Designing a minibinder for an SCP domain-containing protein

The target is an SCP domain-containing protein with the sequence MRLSSILTLATAGMATAAPAELQQRPRGNFKAEMLAAHNFFRGQHGANPLSWKGNLASKAQDWADTCRWSHDSAGENLAAGTGLASWGSFVNLWGAERTKYNWADPGFSPDTGHFTQVVWKATQSFGCGWNTCRGGKGKASGVYVVCKYAPAGNYVGQFADNVGEQTEGEASDVWHK

The starting minibinder is MSLNKDGSRRSSFVLKVPNAEVAEEIIKKWFPDVPNYTFDEETGRFYLLDEDGELVLDEDGEPISPTDDDGSYDPDVR

The two are predicted to dock like this:
């Protein structure tokens, strides 16, 4: 009569599964938090609130499902990571870049490009998707968030008109749910 | 596209430029260690070239752009 030792070997192999399968995703309402967090930063910088668009969200979700750490279009912010307590915390990573923005000389900087897209005045709508990704060459690892924006921001020459100074709150503020 | 120092987070965004002259100004100022690149006026993006003038591709065969990263350039990727 065979004992359970065969099942033990199978479960031991599963215990060594990719880290992404062990990582806890945020549990809140994804759409609601991504909307609230974007519109929190936009409100502080004098930009109109964004509208969620189902077609942008669908495209963002399709891209997130590839787990590719790459861009397929303009007007796109990516983030991947572990240990974030909320979906809006991903937007806080992007929005917190504002402390590095050169208000005396508006323009592109590699340190601030997520923030500038978040608050881009001409952008009217967005949609986001997410997945859990295992990593690998050219792949995201952990919780992967993709946001797509229309019209696309981050156009060189247009930063002064599209990235407003902070008019409310403090530079260190982040969104809280 | 650098990982955080603890490896738990990374981010990326897209930059658009209006023409090759502006792209060159951006590269000279922010990415001075990029040795070779081409600018695509249709997409408004620039892409890495190897020593032979060929596009540097990721494992899925897609061109690599310095501006898709958080501003970090790894000279060993060229």
């Amino acid at each position: 009569m065979r004992l359970s030792s065969i099942l033990t070997l199978a479960t031991a192999g599963m215990a060594t599964a990719a880290p992404a399968e062990l990582q806890q995703r945020p549990r809140g309402n994804f759409k609601a938090e991504m909307l609230a967090a974007h519109n929190f930063f936009r409100g502080q910088h004098g930009a109109n609130p964004l509208s969620w668009k189902g077609n942008l969200a669908s495209k963002a979700q399709d891209w997130a499902d590839t787990c590719r750490w790459s861009h397929d279009s303009a007007g796109e912010n990516l983030a991947a990571g572990t240990g974030l307590a909320s979906w809006g915390s991903f937007v806080n990573l992007w929005g917190a870049e504002r402390t590095k923005y050169n208000w005396a000389d508006p323009g592109f900087s590699p340190d601030t490009g997520h923030f500038t897209q978040v608050v881009w005045k001409a952008t009217q709508s967005f949609g986001c998707g997410w997945n859990t990704c295992r990593g690998g060459k050219g792949k995201a690892s952990g919780v992967y968030v993709v946001c797509k924006y229309a019209p696309a921001g981050n156009y060189v020459g247009q930063f002064a008109d599209n990235v407003g100074e902070q008019t409310e709150g403090e530079a260190s503020d982040v969104w809280h749910k | 596209m650098s990982l955080n120092k603890d490896g738990s987070r990374r981010s990326s965004f897209v930059l658009k430029v209006p023409n090759a002259e502006v792209a060159e100004e951006i590269i000279k100022k922010w990415f001075p260690d990029v040795p070779n690149y081409t600018f695509d006026e249709e997409t408004g993006r620039f892409y890495l070239l190897d020593e032979d003038g060929e596009l540097v591709l990721d494992e899925d065969g897609e061109p690599i752009s310095p501006t898709d990263d958080d501003g970090s350039y790894d000279p060993d990727v060229r």

All structures and binding effects here are computational predictions, not experimental measurements.

What does S8→N + R45→Q do to the binder? Loop residue S8 grazes target A80, G81 and T82, while strand residue R45 brushes target H71. The calculation disfavors the variant and cannot place it reliably. Such light original contacts do not explain the loss.

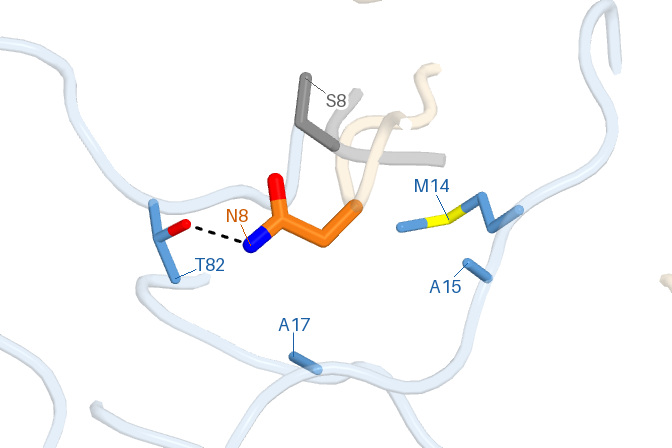
S8→N near target M14, A15, A17 and T82, with the old side chain gray, the new one orange and target residues blue. Throughout, dashed lines are the polar contacts of just the one model drawn; some don't hold up in repeat predictions, and the text doesn't count them.

How does R10→K + L15→Q compare with the starting design? R10, in the binder's first strand, rests on target W69 and pairs backbones with A80. Loop residue L15 nestles among target F108, N154, V156 and F159. The variant is predicted to bind far more weakly, with no dependable pose. A polar amide probably suits L15's oily surroundings poorly, though K10 may contribute.

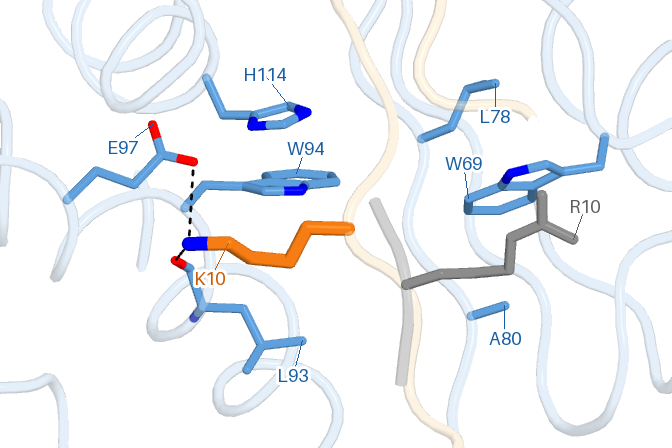
R10→K with target W69, L78, A80 and W94.

What about R10→E + D58→E? R10 lies against target W69, and binder loop residue D58 only skims target S70. The modelled interaction gets weaker, and the binding geometry is uncertain. Glutamate may be a poorer partner than arginine for the tryptophan ring.

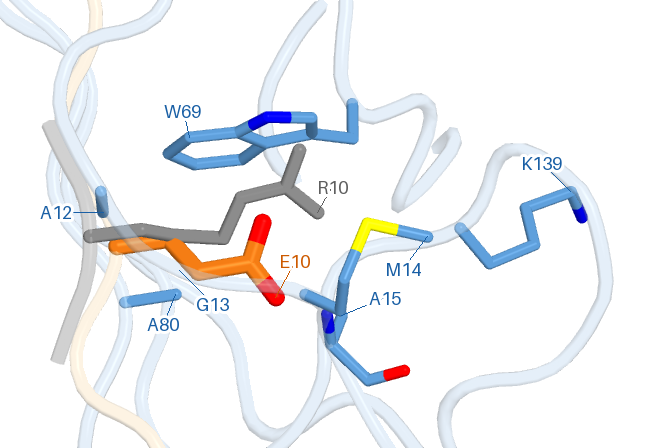
R10→E with target W69, A80 and K139.

How does R10→M + F31→L fare? Besides R10 beside target W69, this changes binder loop residue F31, which leans on target F108. The pair is predicted to be damaging, and no reliable arrangement emerges. Both new side chains are hydrophobic, but they may lack the flat faces that suit aromatic neighbors.

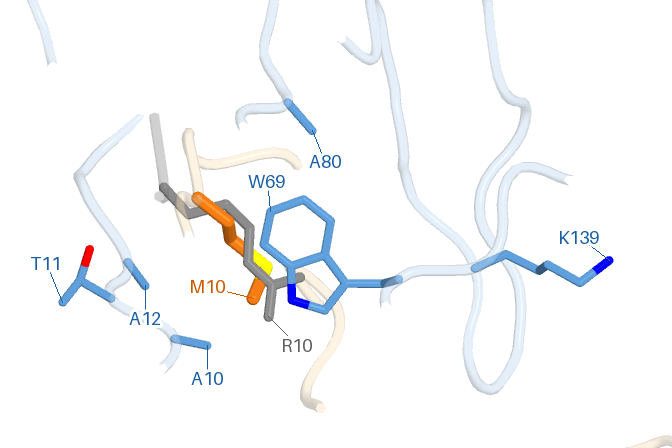
R10→M with target W69, A80 and K139.

What happens with R10→Y + S12→Y? Like R10, binder S12 touches target W69. It also contacts H71 and L78, and hydrogen-bonds to H71, L78 and H114. This variant is disfavored by the calculation and has no trustworthy pose. Tyrosine may be too large for the serine's closely surrounded site.

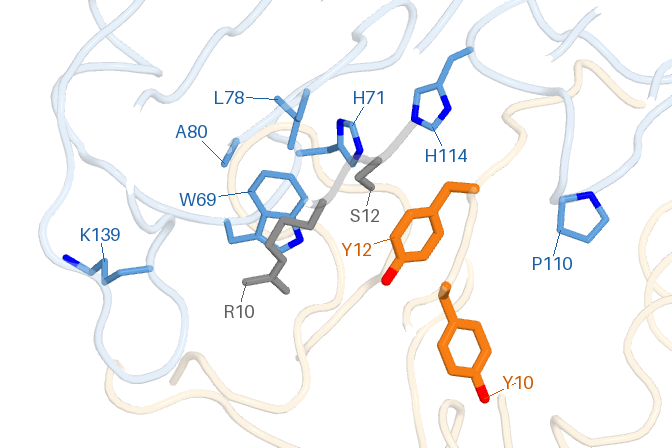
S12→Y + R10→Y laid onto the earlier pose, with target W69, H71, L78, A80 and H114.

What is the effect of P18→R + E59→Q? In the binder's loops, P18 sits against target Y155 and E59 against target K137. Binding is predicted to be weaker, with the placement unresolved. Losing proline's rigidity, or an acid near the lysine, could be responsible.

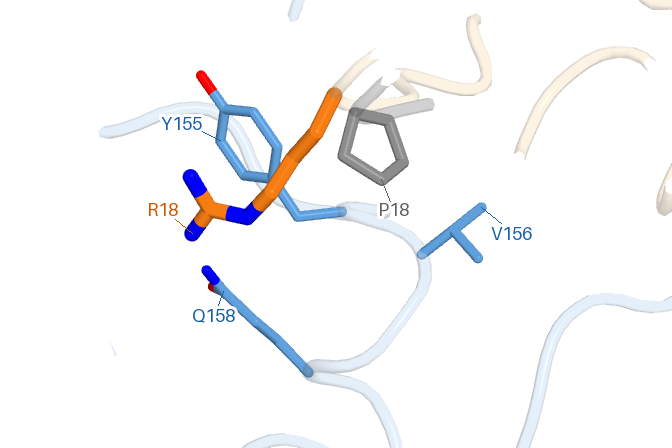
P18→R with target Y155, V156 and Q158.

And V17→F + F31→Y? Binder loop residue V17 touches target V156, and F31 touches target F108. The substitutions are together predicted to be damaging, leaving no convincing pose. Both add bulk, which these spots may not accommodate.

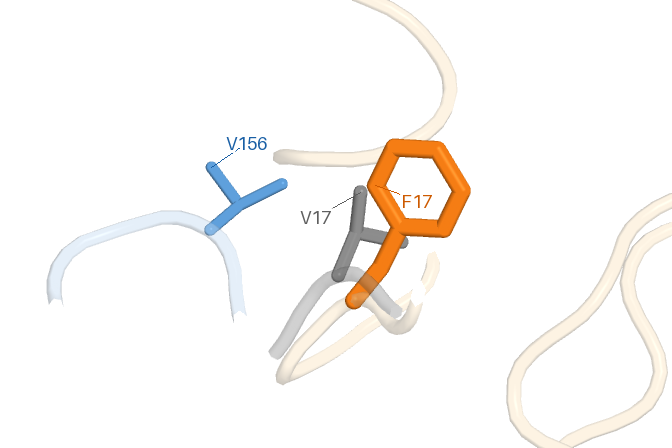
V17→F beside target V156.

Where does R10→L + V17→W lead? These replace the binder residues resting on target W69 and V156, respectively. The modelled interaction gets much weaker, and no pose is well supported. Crowding at position 17 would fit the F17 result too, but R10 is also lost. The starting design remains the current lead.

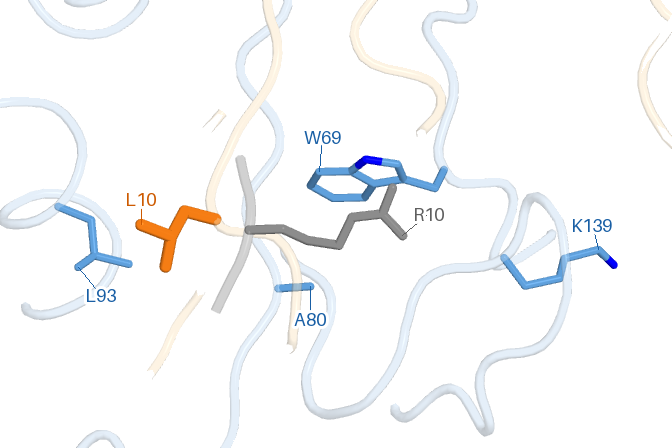
R10→L with target W69, A80, L93 and K139.

What comes of K16→Q + D60→N? Binder loop residue K16 contacts target A74 and Y155 and pairs its backbone with N154 and V156. D60, in another loop, forms a salt bridge with target R68. The variant is predicted to bind far more tightly and becomes the current lead. The pose shifts, with Q16 keeping the lysine's contacts. N60 gives up the salt bridge but stays against R68, touches target G138 and hydrogen-bonds to its backbone. Unlike aspartate, asparagine can donate a hydrogen bond, which may help, though neither substitution is tested alone.

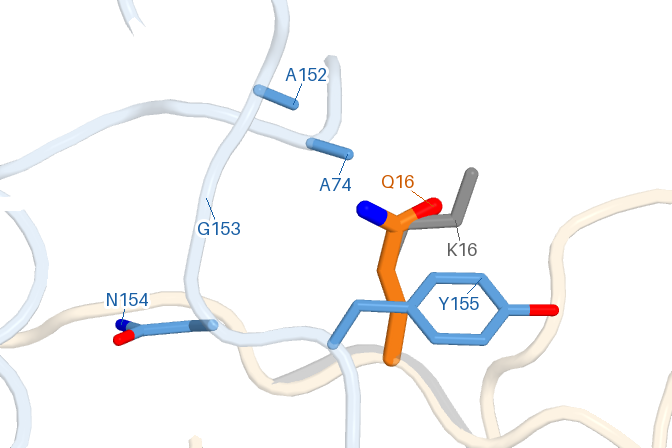
K16→Q with target A74, G153, N154 and Y155.

How does the current lead respond to P18→E + E62→R? P18 lies on target Y155, and binder loop residue E62 makes a salt bridge with target R68. The calculation strongly disfavors the pair. E18 still touches Y155. R62 reaches target W63, hydrogen-bonds to the H71 backbone and forms a salt bridge with D72, but brings positive charge close to R68. Binder S12 also loses target W69, and F13 a hydrogen bond to target H114. Repulsion and a disturbed strand plausibly outweigh the gains.

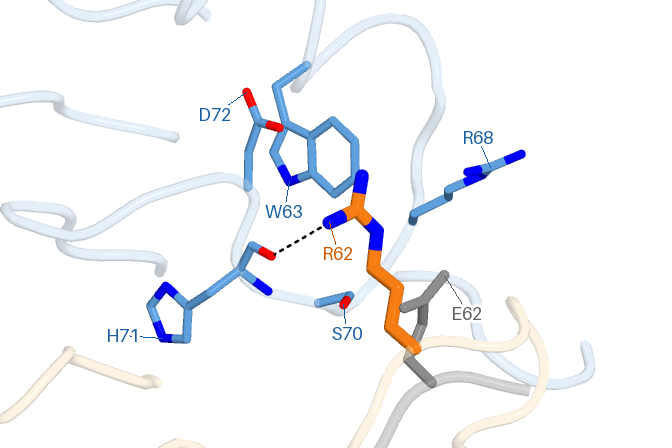
E62→R with target W63, R68, H71 and D72.

What follows from Q16→K + P18→L? Both binder residues touch target Y155, and Q16 also contacts A74 and pairs with the N154 and V156 backbone. Predicted binding is much weaker, without a reliable pose. Restoring lysine may undo part of the earlier gain, or the loop may depend on its proline.

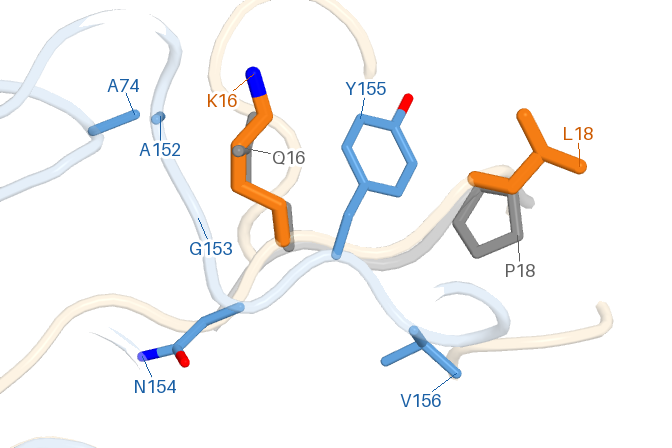
Q16→K + P18→L with target A74, N154, Y155 and V156.

How does S2→W + Q16→V perform? S2, near the binder's N terminus, has no lasting target contact, whereas Q16 spans target A74 and Y155. The modelled interaction gets weaker. W2 finds target L93, and V16 keeps the backbone pairing and Y155 but loses A74. Binder R9 and V17 lose target L84 and V156, and F13 its hydrogen bond to target H114. A short, branched side chain may fit position 16 less well.

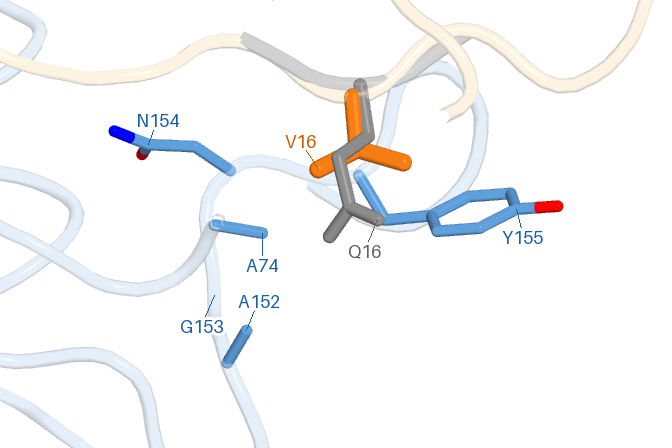
Q16→V with target A74, N154 and Y155.

What does N4→D + W30→Y change? Binder loop residue N4 grazes target G81. W30, in the first helix, covers target F108, S109 and P110 and hydrogen-bonds to the F108 backbone. The variant is predicted to be highly damaging. In a shifted pose, D4 has no stable contact, and Y30 keeps the hydrogen bond but loses S109. Binder V17 and I26 leave target V156, and F31 leaves target F108. The larger tryptophan may hold this hydrophobic cluster in place.

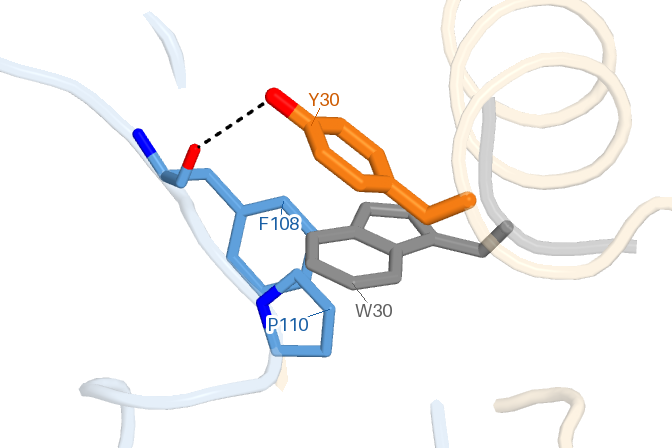
W30→Y with target F108 and P110, the old binder laid onto the new pose.

What about S8→L + Q16→Y? Binder S8 brushes target A80, while Q16 sits against target A74 and Y155. This combination is strongly disfavored by the calculation. The pose moves, and L8 makes only glancing contacts. Y16 keeps the backbone pairing and Y155 but, like valine, loses A74, and binder R9 again leaves target L84. Glutamine's slender, flexible shape may matter here.

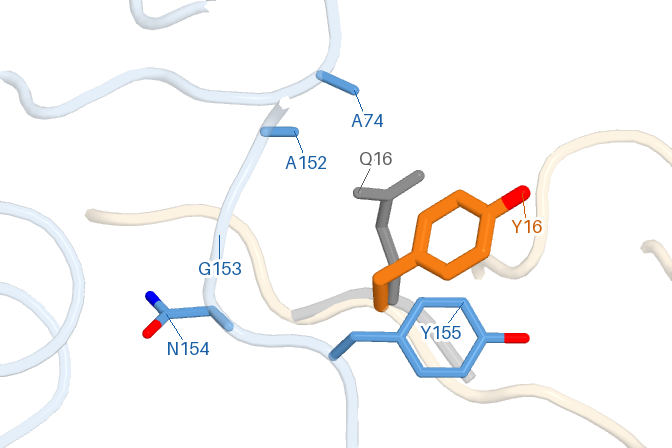
Q16→Y with target A74, N154 and Y155.

How does E62→L + G71→S turn out? E62 holds the salt bridge with target R68, and binder loop residue G71 has no persistent target contact. The pair is predicted to be advantageous and is carried forward as the current lead. L62 lies against target W63 and S70, while S71 stays clear of the target. Binder D58 and N60 gain hydrogen bonds to target S70, and L15 gains contact with target N154. Leucine probably offers the tryptophan a nonpolar surface without arginine's repulsion, though S71 could affect the loop indirectly.

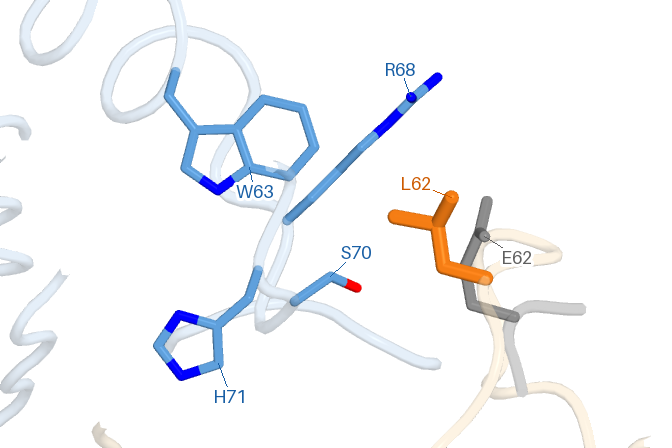
E62→L with target W63, R68, S70 and H71.

What results from R10→A + L62→D? Binder R10 rests on target W69 and pairs with A80, and L62 contacts target W63 and S70. The variant is predicted to bind much more weakly. The pose shifts, although A10 keeps both partners. D62 forms a salt bridge with target R68 and a hydrogen bond to S70, but loses W63. Binder D58, E59 and L15 lose their links to target S70, G138 and N154, respectively. The salt bridge seems insufficient compensation, but shortening R10 may share the blame.

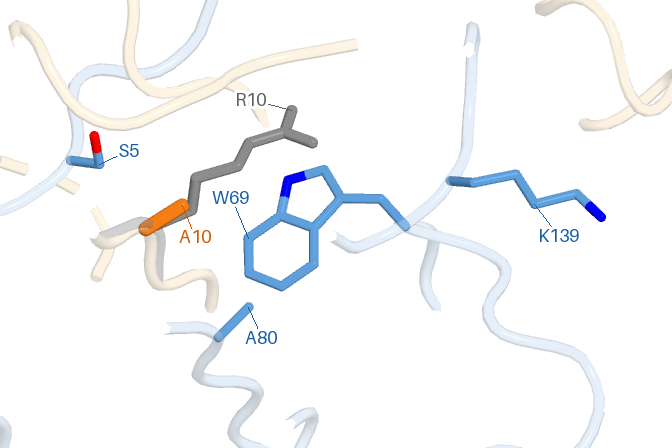
R10→A with target W69, A80 and K139.

What do F13→Y + V17→A bring? F13, in the binder's first strand, sits among target F108, P110, G113 and H114, with its backbone hydrogen-bonded to H71. V17 touches target V156. The modelled interaction gets stronger, making this the current lead. Y13 keeps those contacts and adds a hydrogen bond to the P110 backbone, while A17 only skims target Y155 and V156. Binder D69 now touches and hydrogen-bonds to target W69. The added hydroxyl is a plausible cause, and a small residue at 17 may also help.

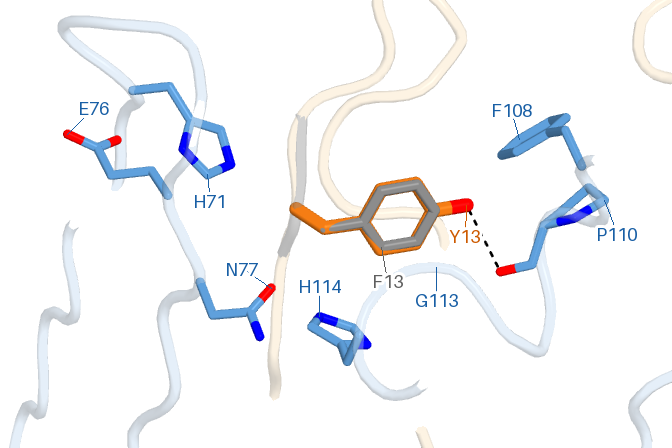
F13→Y with target H71, F108, P110, G113 and H114.

The best design overall carries F13→Y + K16→Q + V17→A + D60→N + E62→L + G71→S. It is predicted to bind far more tightly than the start, with a confidently modelled interface. Its sequence is MSLNKDGSRRSSYVLQAPNAEVAEEIIKKWFPDVPNYTFDEETGRFYLLDEDGELVLDENGLPISPTDDDSSYDPDVR

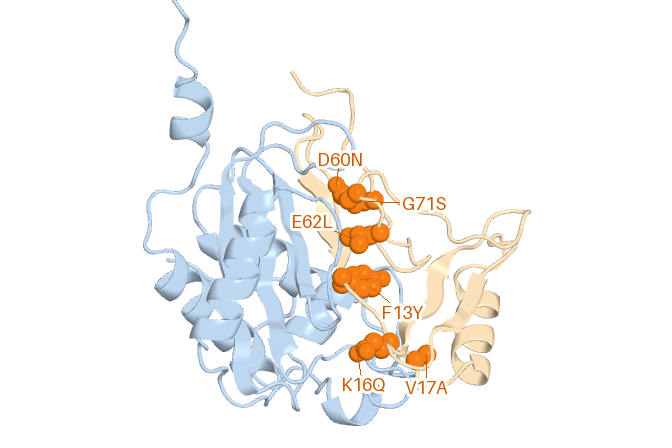
The final complex, with the target pale blue, the binder pale orange and side chains that differ from the start as orange spheres.

The predictions favor a binder whose residues 10 to 16 run along the target, pairing backbones with A80, L78, N154 and V156. On the binder, they favor arginine at 10 beside target W69, a small serine at 12, and tyrosine at 13 reaching target P110. Binder L15, I26, W30 and F31 supply hydrophobic cover around target F108 and V156. Near target Y155, the preferred binder residues are glutamine at 16, a small side chain at 17 and proline at 18. In the later loop, asparagine at 60 and leucine at 62, meeting target G138 and W63, are favored over acids paired with target R68.

The calculations argue against replacing binder R10, P18 or W30, adding bulk at 12 or 17, making 15 polar, or putting positive charge at 62. Because substitutions always come in pairs, each single-position preference remains an inference.